# Editing a minibinder against a LuxR family regulator

The binder covered a largely nonpolar helical surface on its target, bordered by a loop carrying charged side chains. The target was a two-component transcriptional regulator of the LuxR family from Betaproteobacteria, and the binder was a three-helix protein of 72 residues. All structures and binding effects here came from computation, not measurement.

Target sequence: MKKTRIILADDQLLIRAGIRAIVETLPGFQIEAECTDGYEAISAIQRLQPDVVLLDIAMPGPSGIEVARTIRQFDPNTKILVLSSVDRPEIIEQALAAGVNGYLLKDFVLAELLQALEMVLHGERFLSPKIREMSRFSDAEGTSGSGTQLTARQTEILRLVASGRTTKEIARDLGISPKTVEFHRSRLMERIGVHDVTGLTRFALQTGVVC

Starting binder: GSEEADVMRKVYSSVLKALEEKRKSRDDDERKEEERRKIEAVEEAIKELAKSGSTDFRAFWSQLRSLAKILQ

Backbone model:
């Protein structure tokens, strides 16, 4: 099984060393390159085509936001996870508008990095809990439930849940672990605003995802 | 738990290794000597944190950012 390839771009030596060590403890992930400025990051991403970039905002050369903008001019597929100590809403909004897939604060615990990587690789947007609590970023997907667009993966999972598939059956159908299915179900319940499978099924019937 | 303690030990080791590599780039001038003293002070602080056995990642990141600022 091939490891997920990561580029780590951060100009602070000690921070980069710490992040590298943590990523290296995660089974299924490897750091393919490290970059210390935005030009280097753009060049490495173009050359290596990683699965995920861990991208700091405050780097010499183009900032991480400018790097993300530049990358998105030619690469819609590489997942960009900002890893930053900056928690200002304006900066976070600029990063999201530039096309990043997630924003993880540098005060993270180990589980949060793993969650962020899993979410962005599966096509979900990740925001650190502190950011999700801000009114600008309170989950618009969960505010009404009726007008919120679900990702293709979320719609697929909702359809399977509503049809009566078990967690193990969904995992087999999608080629993912049962634990990943449980993660997506919990995330889906939170986004829709329900707390059990009956609620998911009711939502799916109301919105026409199933008959 | 013990898995988190193992991760933290690897993290401290990685940070100390990066500091050693930075130290090897020094030369004779007085500016390089002051930088060497800063690196040694940060190494000592990291070693003290590592001895604590703490697995508090949030406190670790806060302390590491402060130490990294000393080296700027």
């Amino acid at each position: 099984m091939k490891k997920t390839r990561i580029i780590l771009a951060d100009d602070q030596l000690l921070i980069r060393a710490g992040i590298r060590a943590i990523v290296e403890t995660l089974p299924g992930f490897q750091i393919e390159a490290e970059c210390t400025d935005g030009y280097e990051a753009i060049s490495a991403i173009q050359r290596l085509q990683p699965d995920v970039v861990l991208l700091d905002i405050a780097m010499p050369g183009p900032s991480g936001i400018e790097v993300a903008r530049t990358i998105r001019q030619f690469d819609p597929n590489t997942k960009i996870l900002v890893l930053s100590s900056v928690d200002r809403p304006e900066i976070i909004e600029q990063a999201l508008a530039a096309g990043v897939n997630g924003y993880l604060l540098k005060d993270f615990v180990l589980a949060e990095l793993l969650q962020a990587l899993e979410m962005v690789l599966h096509g979900e947007r990740f925001l650190s809990p502190k950011i999700r609590e801000m009114s600008r970023f309170s989950d618009a997907e969960g505010t009404s439930g009726s007008g919120t667009q679900l990702t293709a993966r979320q719609t697929e999972i909702l359809r399977l849940v509503a049809s009566g598939r078990t967690t193990k059956e969904i995992a087999r159908d999608l080629g993912i672990s049962p634990k990943t299915v449980e993660f997506h179900r919990s995330r889906l319940m939170e986004r829709i605003g329900v707390h059990d499978v009956t609620g998911l099924t009711r939502f799916a019937l109301q919105t026409g995802v199933v008959c | 738990g013990s898995e988190e303690a193992d991760v933290m030990r690897k993290v401290y080791s990685s940070v100390l290794k990066a500091l050693e590599e930075k130290r090897k780039s020094r030369d004779d001038d007085e500016r390089k000597e002051e930088e060497r003293r800063k690196i040694e002070a940060v190494e000592e602080a990291i070693k003290e944190l590592a001895k604590s056995g703490s697995t508090d990642f949030r406190a670790f990141w806060s302390q590491l950012r402060s130490l990294a600022k000393i080296l700027q």

The covered surface ran from target Leu13 to Thr25 and took in target Lys106 through Leu110. Each design edited the binder and was compared with the parent sequence, the best one at that point.

## The binder's first helix

The first design made p.Val7Ala, shortening a side chain that rested on target Thr25. The complex was predicted to be about as tight as before, and the parent sequence stayed. Alanine only grazed target Thr25 and Leu110, suggesting that valine contributed little in this setting.

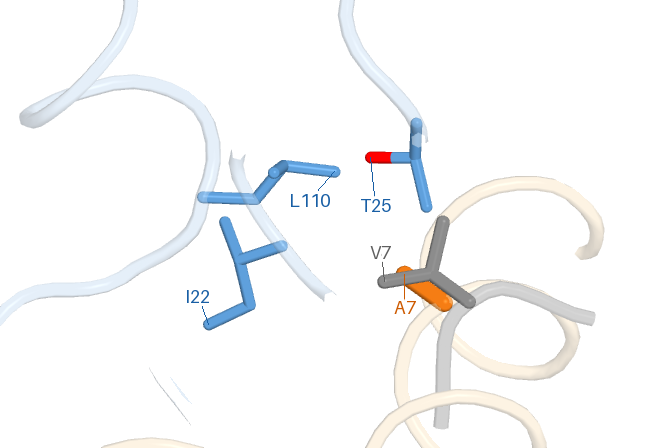
Binder p.Val7Ala beside target Ile22, Thr25 and Leu110, with the old side chain gray, the new one orange and target residues blue. Here and below, any dashes link polar atoms that lie close in one sampled model; the text counts only contacts that most of the models share.

Next came p.Ser14Gly and p.Ser62Arg. Binder Ser14 had hydrogen-bonded to the backbone of target Ala17, while Ser62 had no lasting contact. The predicted binding verdict was favorable, and both edits entered the parent sequence. Gly14 brushed target Ala21, and Arg62 found no steady partner. Binder Val15 gained target Ala17, though binder Ala18 lost target Leu13. Removing the serine may have let the helices settle closer, but neither edit was tested alone.

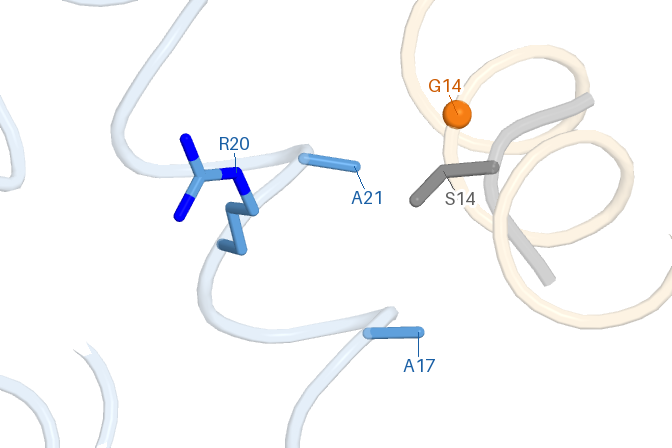
Binder p.Ser14Gly with target Ala17, Arg20 and Ala21.

## The nonpolar center and its margins

One design combined p.Phe57Met, p.Leu64Gln and p.Gln72Met. Binder Phe57 had lain against target Ile22, Val109 and Leu110, Leu64 against target Leu14 and Ile15, and Gln72 faintly against target Gln12. Predicted affinity fell sharply, and the edits were dropped. No reliable bound arrangement emerged. Losing an aromatic ring or placing a polar amide against nonpolar residues could each have been responsible.

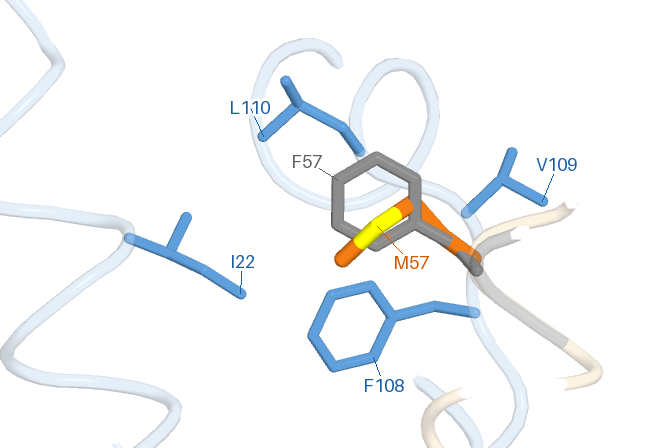
Binder p.Phe57Met with target Ile22, Phe108, Val109 and Leu110.

The edits p.Val11Ser, p.Lys22Phe and p.Leu67His followed. Binder Val11 had met target Ala21 and Ile22, Lys22 had met target Leu13, and Leu67 had skimmed target Leu14. The modelled complex was far looser, so the parent sequence stood. The binder could not be placed with confidence. Two nonpolar side chains had become polar, a plausible cost on this surface, although the phenylalanine could also have mattered.

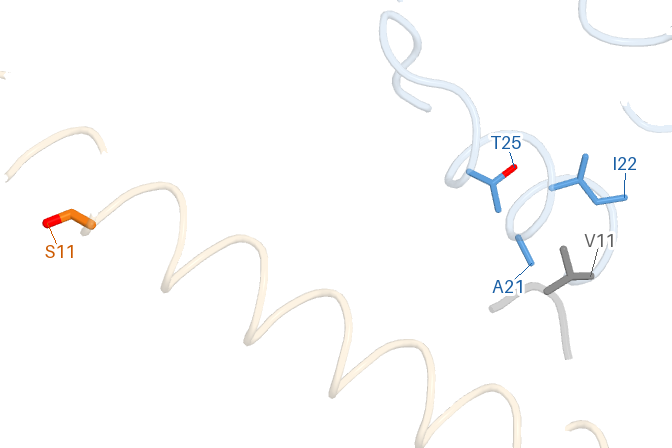
Binder p.Val11Ser, laid onto the earlier design's pose, with target Ala21, Ile22 and Thr25.

The single edit p.Trp61Phe changed a residue nestled among target Ile15, Gly18, Ile19, Ile22, Lys106, Asp107 and Phe108, with a hydrogen bond to the Phe108 backbone. The computed verdict was strongly unfavorable, and tryptophan stayed. The variant had no dependable pose. Phenylalanine is smaller and lacks the indole NH, so this pocket probably needed tryptophan's bulk, its hydrogen bond, or both.

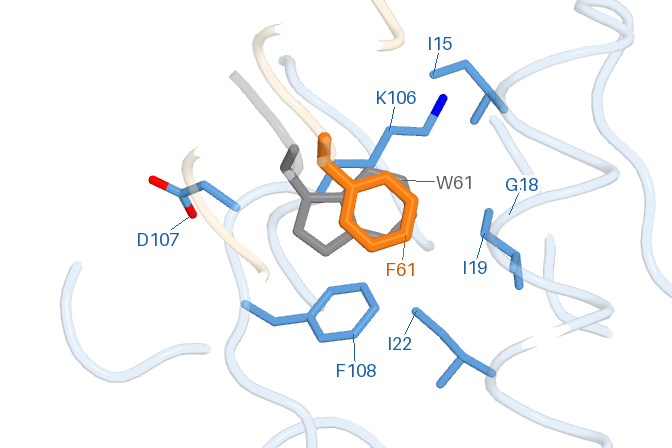
Binder p.Trp61Phe amid target Ile15, Gly18, Ile19, Ile22 and Lys106 to Phe108.

Another design joined p.Leu19Gln, p.Val42Ala and p.Arg65Glu. Binder Leu19 and Val42 had both touched target Leu14, and Arg65 had hydrogen-bonded to the backbone of target Lys106. Expected affinity dropped steeply, and the set was discarded. Its placement was uncertain too. Thinner nonpolar cover over target Leu14, or a negative charge near target Asp107, might explain the loss.

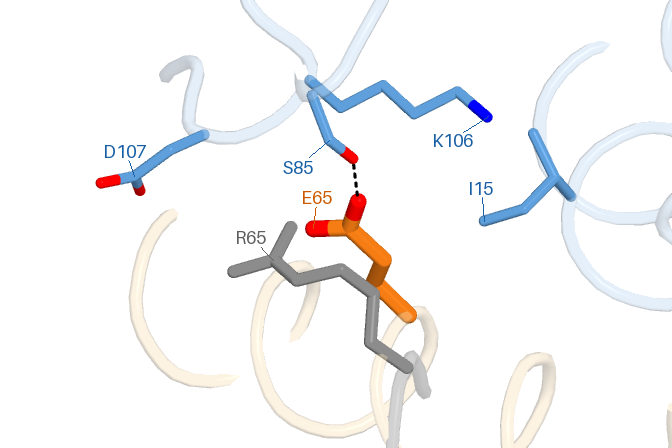
Binder p.Arg65Glu with target Ile15, Ser85, Lys106 and Asp107.

With p.Phe60Trp, a ring that lightly touched target Gly18 and Ile22 was enlarged. The complex was predicted to be looser, and the edit was not kept. Trp60 pressed against both residues, but binder Trp61 lost them, while binder Lys10 gained target Thr25. The larger ring apparently competed with its neighbor for the same surface.

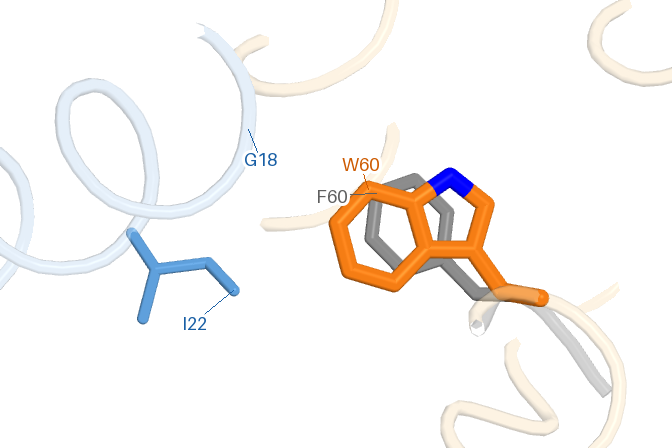
Binder p.Phe60Trp with target Gly18 and Ile22.

## The Thr25 edge and Lys106 loop of the target

The pair p.Glu3Tyr and p.Arg36Ile replaced two residues without stable target contacts. The predicted verdict was favorable, and both were carried forward. Tyr3 lightly reached target Thr25, Leu110 and Lys179, Ile36 stayed off the target, and binder Lys10 gained target Thr25. Tyrosine may have extended the interface, though an indirect effect of Ile36 could not be excluded.

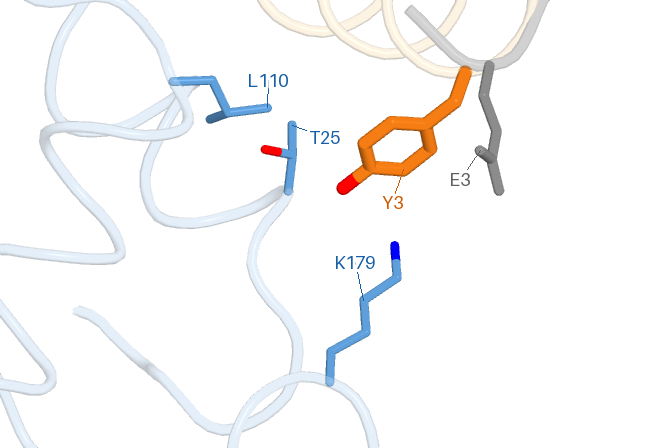
Binder p.Glu3Tyr with target Thr25, Leu110 and Lys179.

On its own, p.Arg65Met removed the arginine that had bonded to the backbone of target Lys106. Computed affinity improved, and this became the parent sequence. Met65 lay along target Lys106 and Asp107. Farther away, binder Tyr3 gained a hydrogen bond to target Thr25, and both Tyr3 and Glu4 settled against target Leu110. Binder Val11, Val42 and Phe57 lost contact with target Ile22, Leu14 and Val109, respectively. A flexible, uncharged side chain probably fitted the loop's carbon-rich parts better and allowed the binder to reseat.

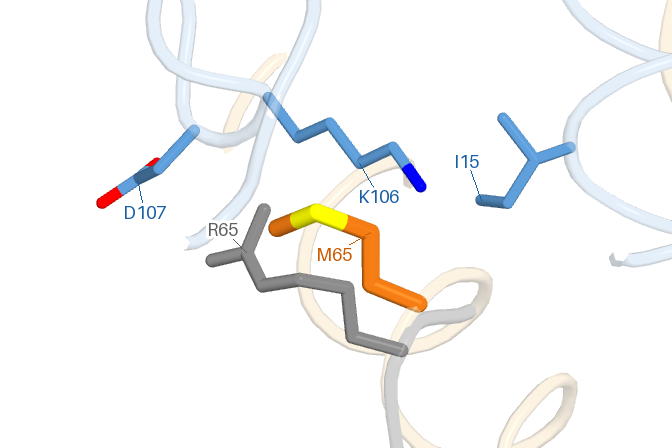
Binder p.Arg65Met with target Ile15, Lys106 and Asp107, the old binder laid onto the new pose.

Then came p.Tyr3Leu, p.Gly14Pro and p.Lys22Arg. Besides Tyr3's hold on target Thr25 and Leu110, binder Gly14 had grazed target Ala17, and Lys22 had leaned on target Leu13. The modelled complex was looser, and the parent sequence remained. Leu3 kept target Leu110 but lost the hydrogen bond, Pro14 met target Ala21, and Arg22 kept target Leu13. Other contacts shifted, with binder Val7 leaving target Thr25. The missing hydroxyl and proline's tendency to distort helices were both plausible causes.

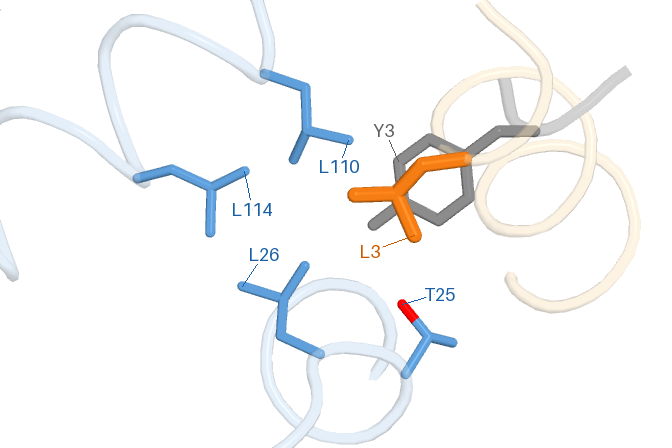
Binder p.Tyr3Leu with target Thr25, Leu26, Leu110 and Leu114.

The edit p.Val7Ala returned, with valine now sitting against target Ile22, Thr25 and Leu110. The predicted verdict was strongly unfavorable, and valine was retained. Alanine again only skimmed Thr25 and Leu110. Binder Tyr3 lost its hydrogen bond, although binder Val11 gained target Gly18 and Ile22. Val7 had seemingly become a support for the reseated helix, so an edit tolerated in one parent sequence proved costly in another.

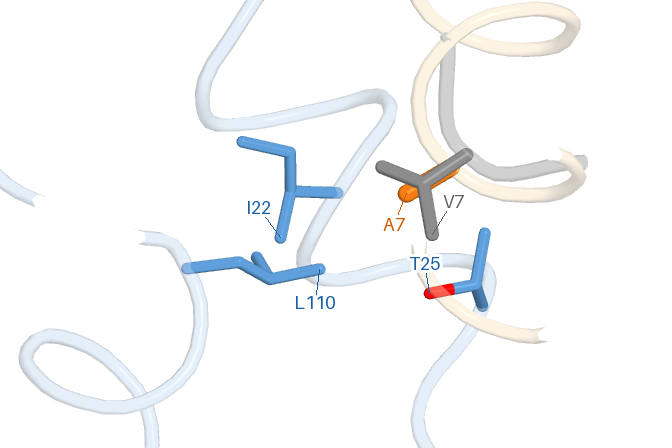
Binder p.Val7Ala with target Ile22, Thr25 and Leu110.

## The binder's third helix and the surrounding rim

A further design carried p.Glu35Lys, p.Val42Ala and p.Phe57Trp. Binder Glu35 had no regular partner, Val42 grazed target Leu14, and Phe57 covered target Ile22, Phe108 and Leu110. Predicted affinity was about unchanged, so the parent sequence stayed. Lys35 and Ala42 made no steady contact, while Trp57 met target Ile22, Val109 and Leu110. Binder Arg58 gained a salt bridge to target Glu112, but binder Tyr3 lost its hold on target Thr25 and Leu110. Gains and losses may have cancelled.

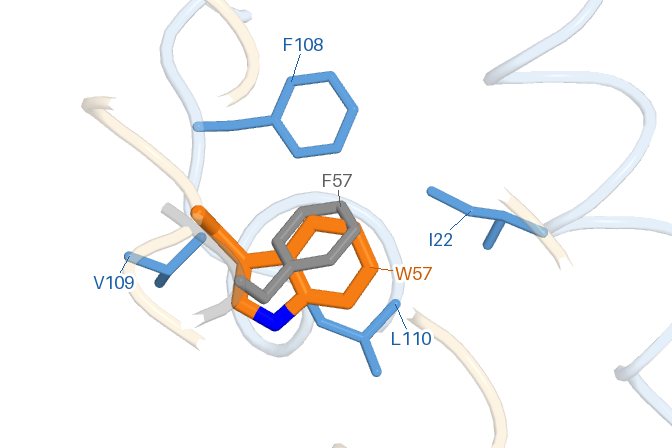
Binder p.Phe57Trp with target Ile22, Phe108, Val109 and Leu110.

The edits p.Leu64Val and p.Ile70Glu altered a leucine resting on target Leu14 and an isoleucine with no persistent target contact. The complex was expected to be looser, and neither was kept. Val64 scarcely reached target Leu14, and Glu70 found no partner. Binder Val7 and Trp61 lost target Ile22, amid gains elsewhere. Valine's shorter reach and weaker preference for helices offered one explanation, though the glutamate could have contributed.

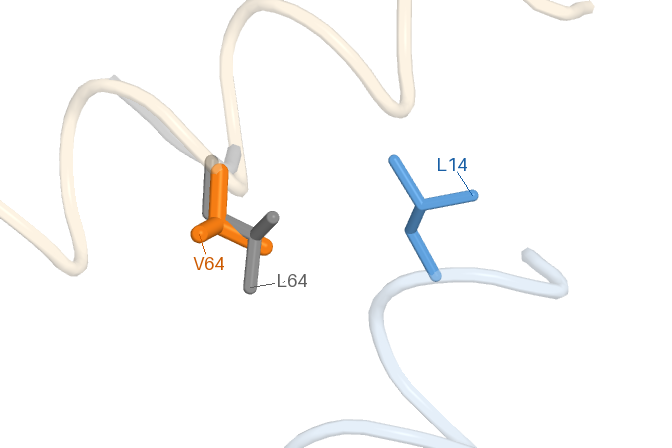
Binder p.Leu64Val with target Leu14.

In the design with p.Phe57Ile and p.Arg62Phe, Phe57 started on target Ile22, Phe108 and Leu110, and Arg62 had by now formed a salt bridge with target Asp107. The computed verdict was unfavorable, and both edits were set aside. Ile57 touched target Ile22 and Val109, Phe62 had no lasting contact, and binder Tyr3 lost its hydrogen bond. Either the reduced cover of target Leu110 or the lost charge pair could have accounted for this.

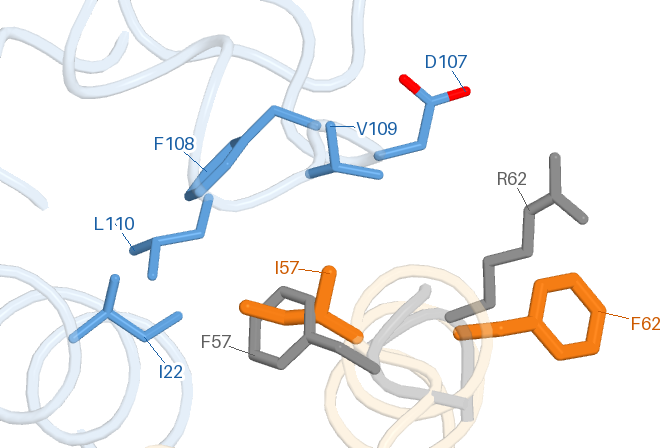
Binder p.Phe57Ile and p.Arg62Phe with target Ile22 and Asp107 to Leu110.

The edits p.Asp6Tyr, p.Ser13Glu and p.Ser54Leu changed three residues that had no steady hold on the target. Predicted affinity improved, and all three were adopted. Only Tyr6 made contact, lying against target Thr25. Binder Val11 regained target Ile22, Trp61 traded target Ile22 for Ile15, and Leu64 left target Leu14. Added aromatic cover was a plausible reason, but its share was not isolated.

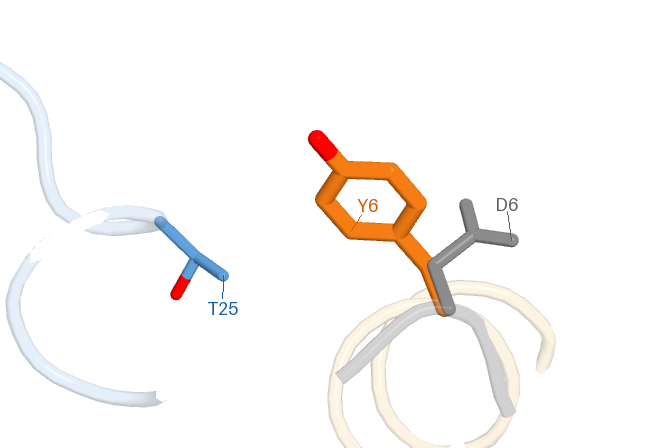
Binder p.Asp6Tyr with target Thr25.

## What this target wants from a binder

That last design was the best overall, with a confidently modelled interface and predicted binding far better than at the start. It carried p.Glu3Tyr, p.Asp6Tyr, p.Ser13Glu, p.Ser14Gly, p.Arg36Ile, p.Ser54Leu, p.Ser62Arg and p.Arg65Met.

Final binder: GSYEAYVMRKVYEGVLKALEEKRKSRDDDERKEEEIRKIEAVEEAIKELAKSGLTDFRAFWRQLMSLAKILQ

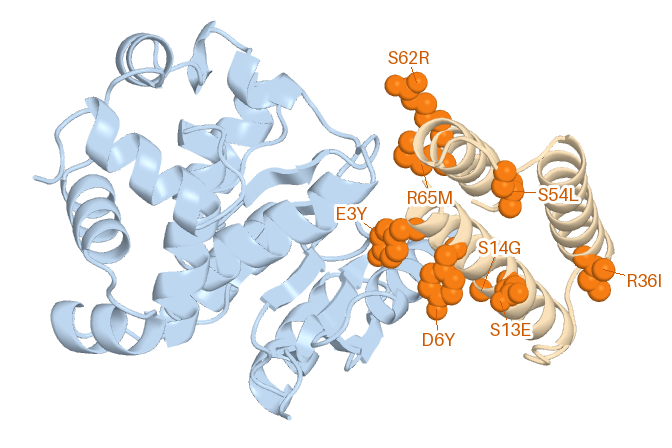
The final complex, with the target pale blue, the binder pale orange and side chains that differ from the start as orange spheres.

The predictions favored tryptophan at binder position 61, filling the pocket by target Ile15, Gly18, Ile19 and Phe108, and methionine over arginine at 65, along target Lys106 and Asp107. They favored valine at 7 once the first helix had settled against target Ile22, Thr25 and Leu110. Less certain support, from combined edits, went to tyrosines at binder positions 3 and 6 beside target Thr25, glycine at 14 and an aromatic ring at 57. In the final model, binder Arg58 and Arg62 paired with target Asp107, while Val15, Leu19, Ala68 and Leu71 covered target Leu14.

The predictions argued against shrinking binder Trp61 or the settled Val7, and against crowding Trp61 with tryptophan at 60. More tentatively, they disfavored proline at 14, glutamate at 65, valine at 64, and polar replacements at 11, 19, 64 and 67, which faced the target's nonpolar surface.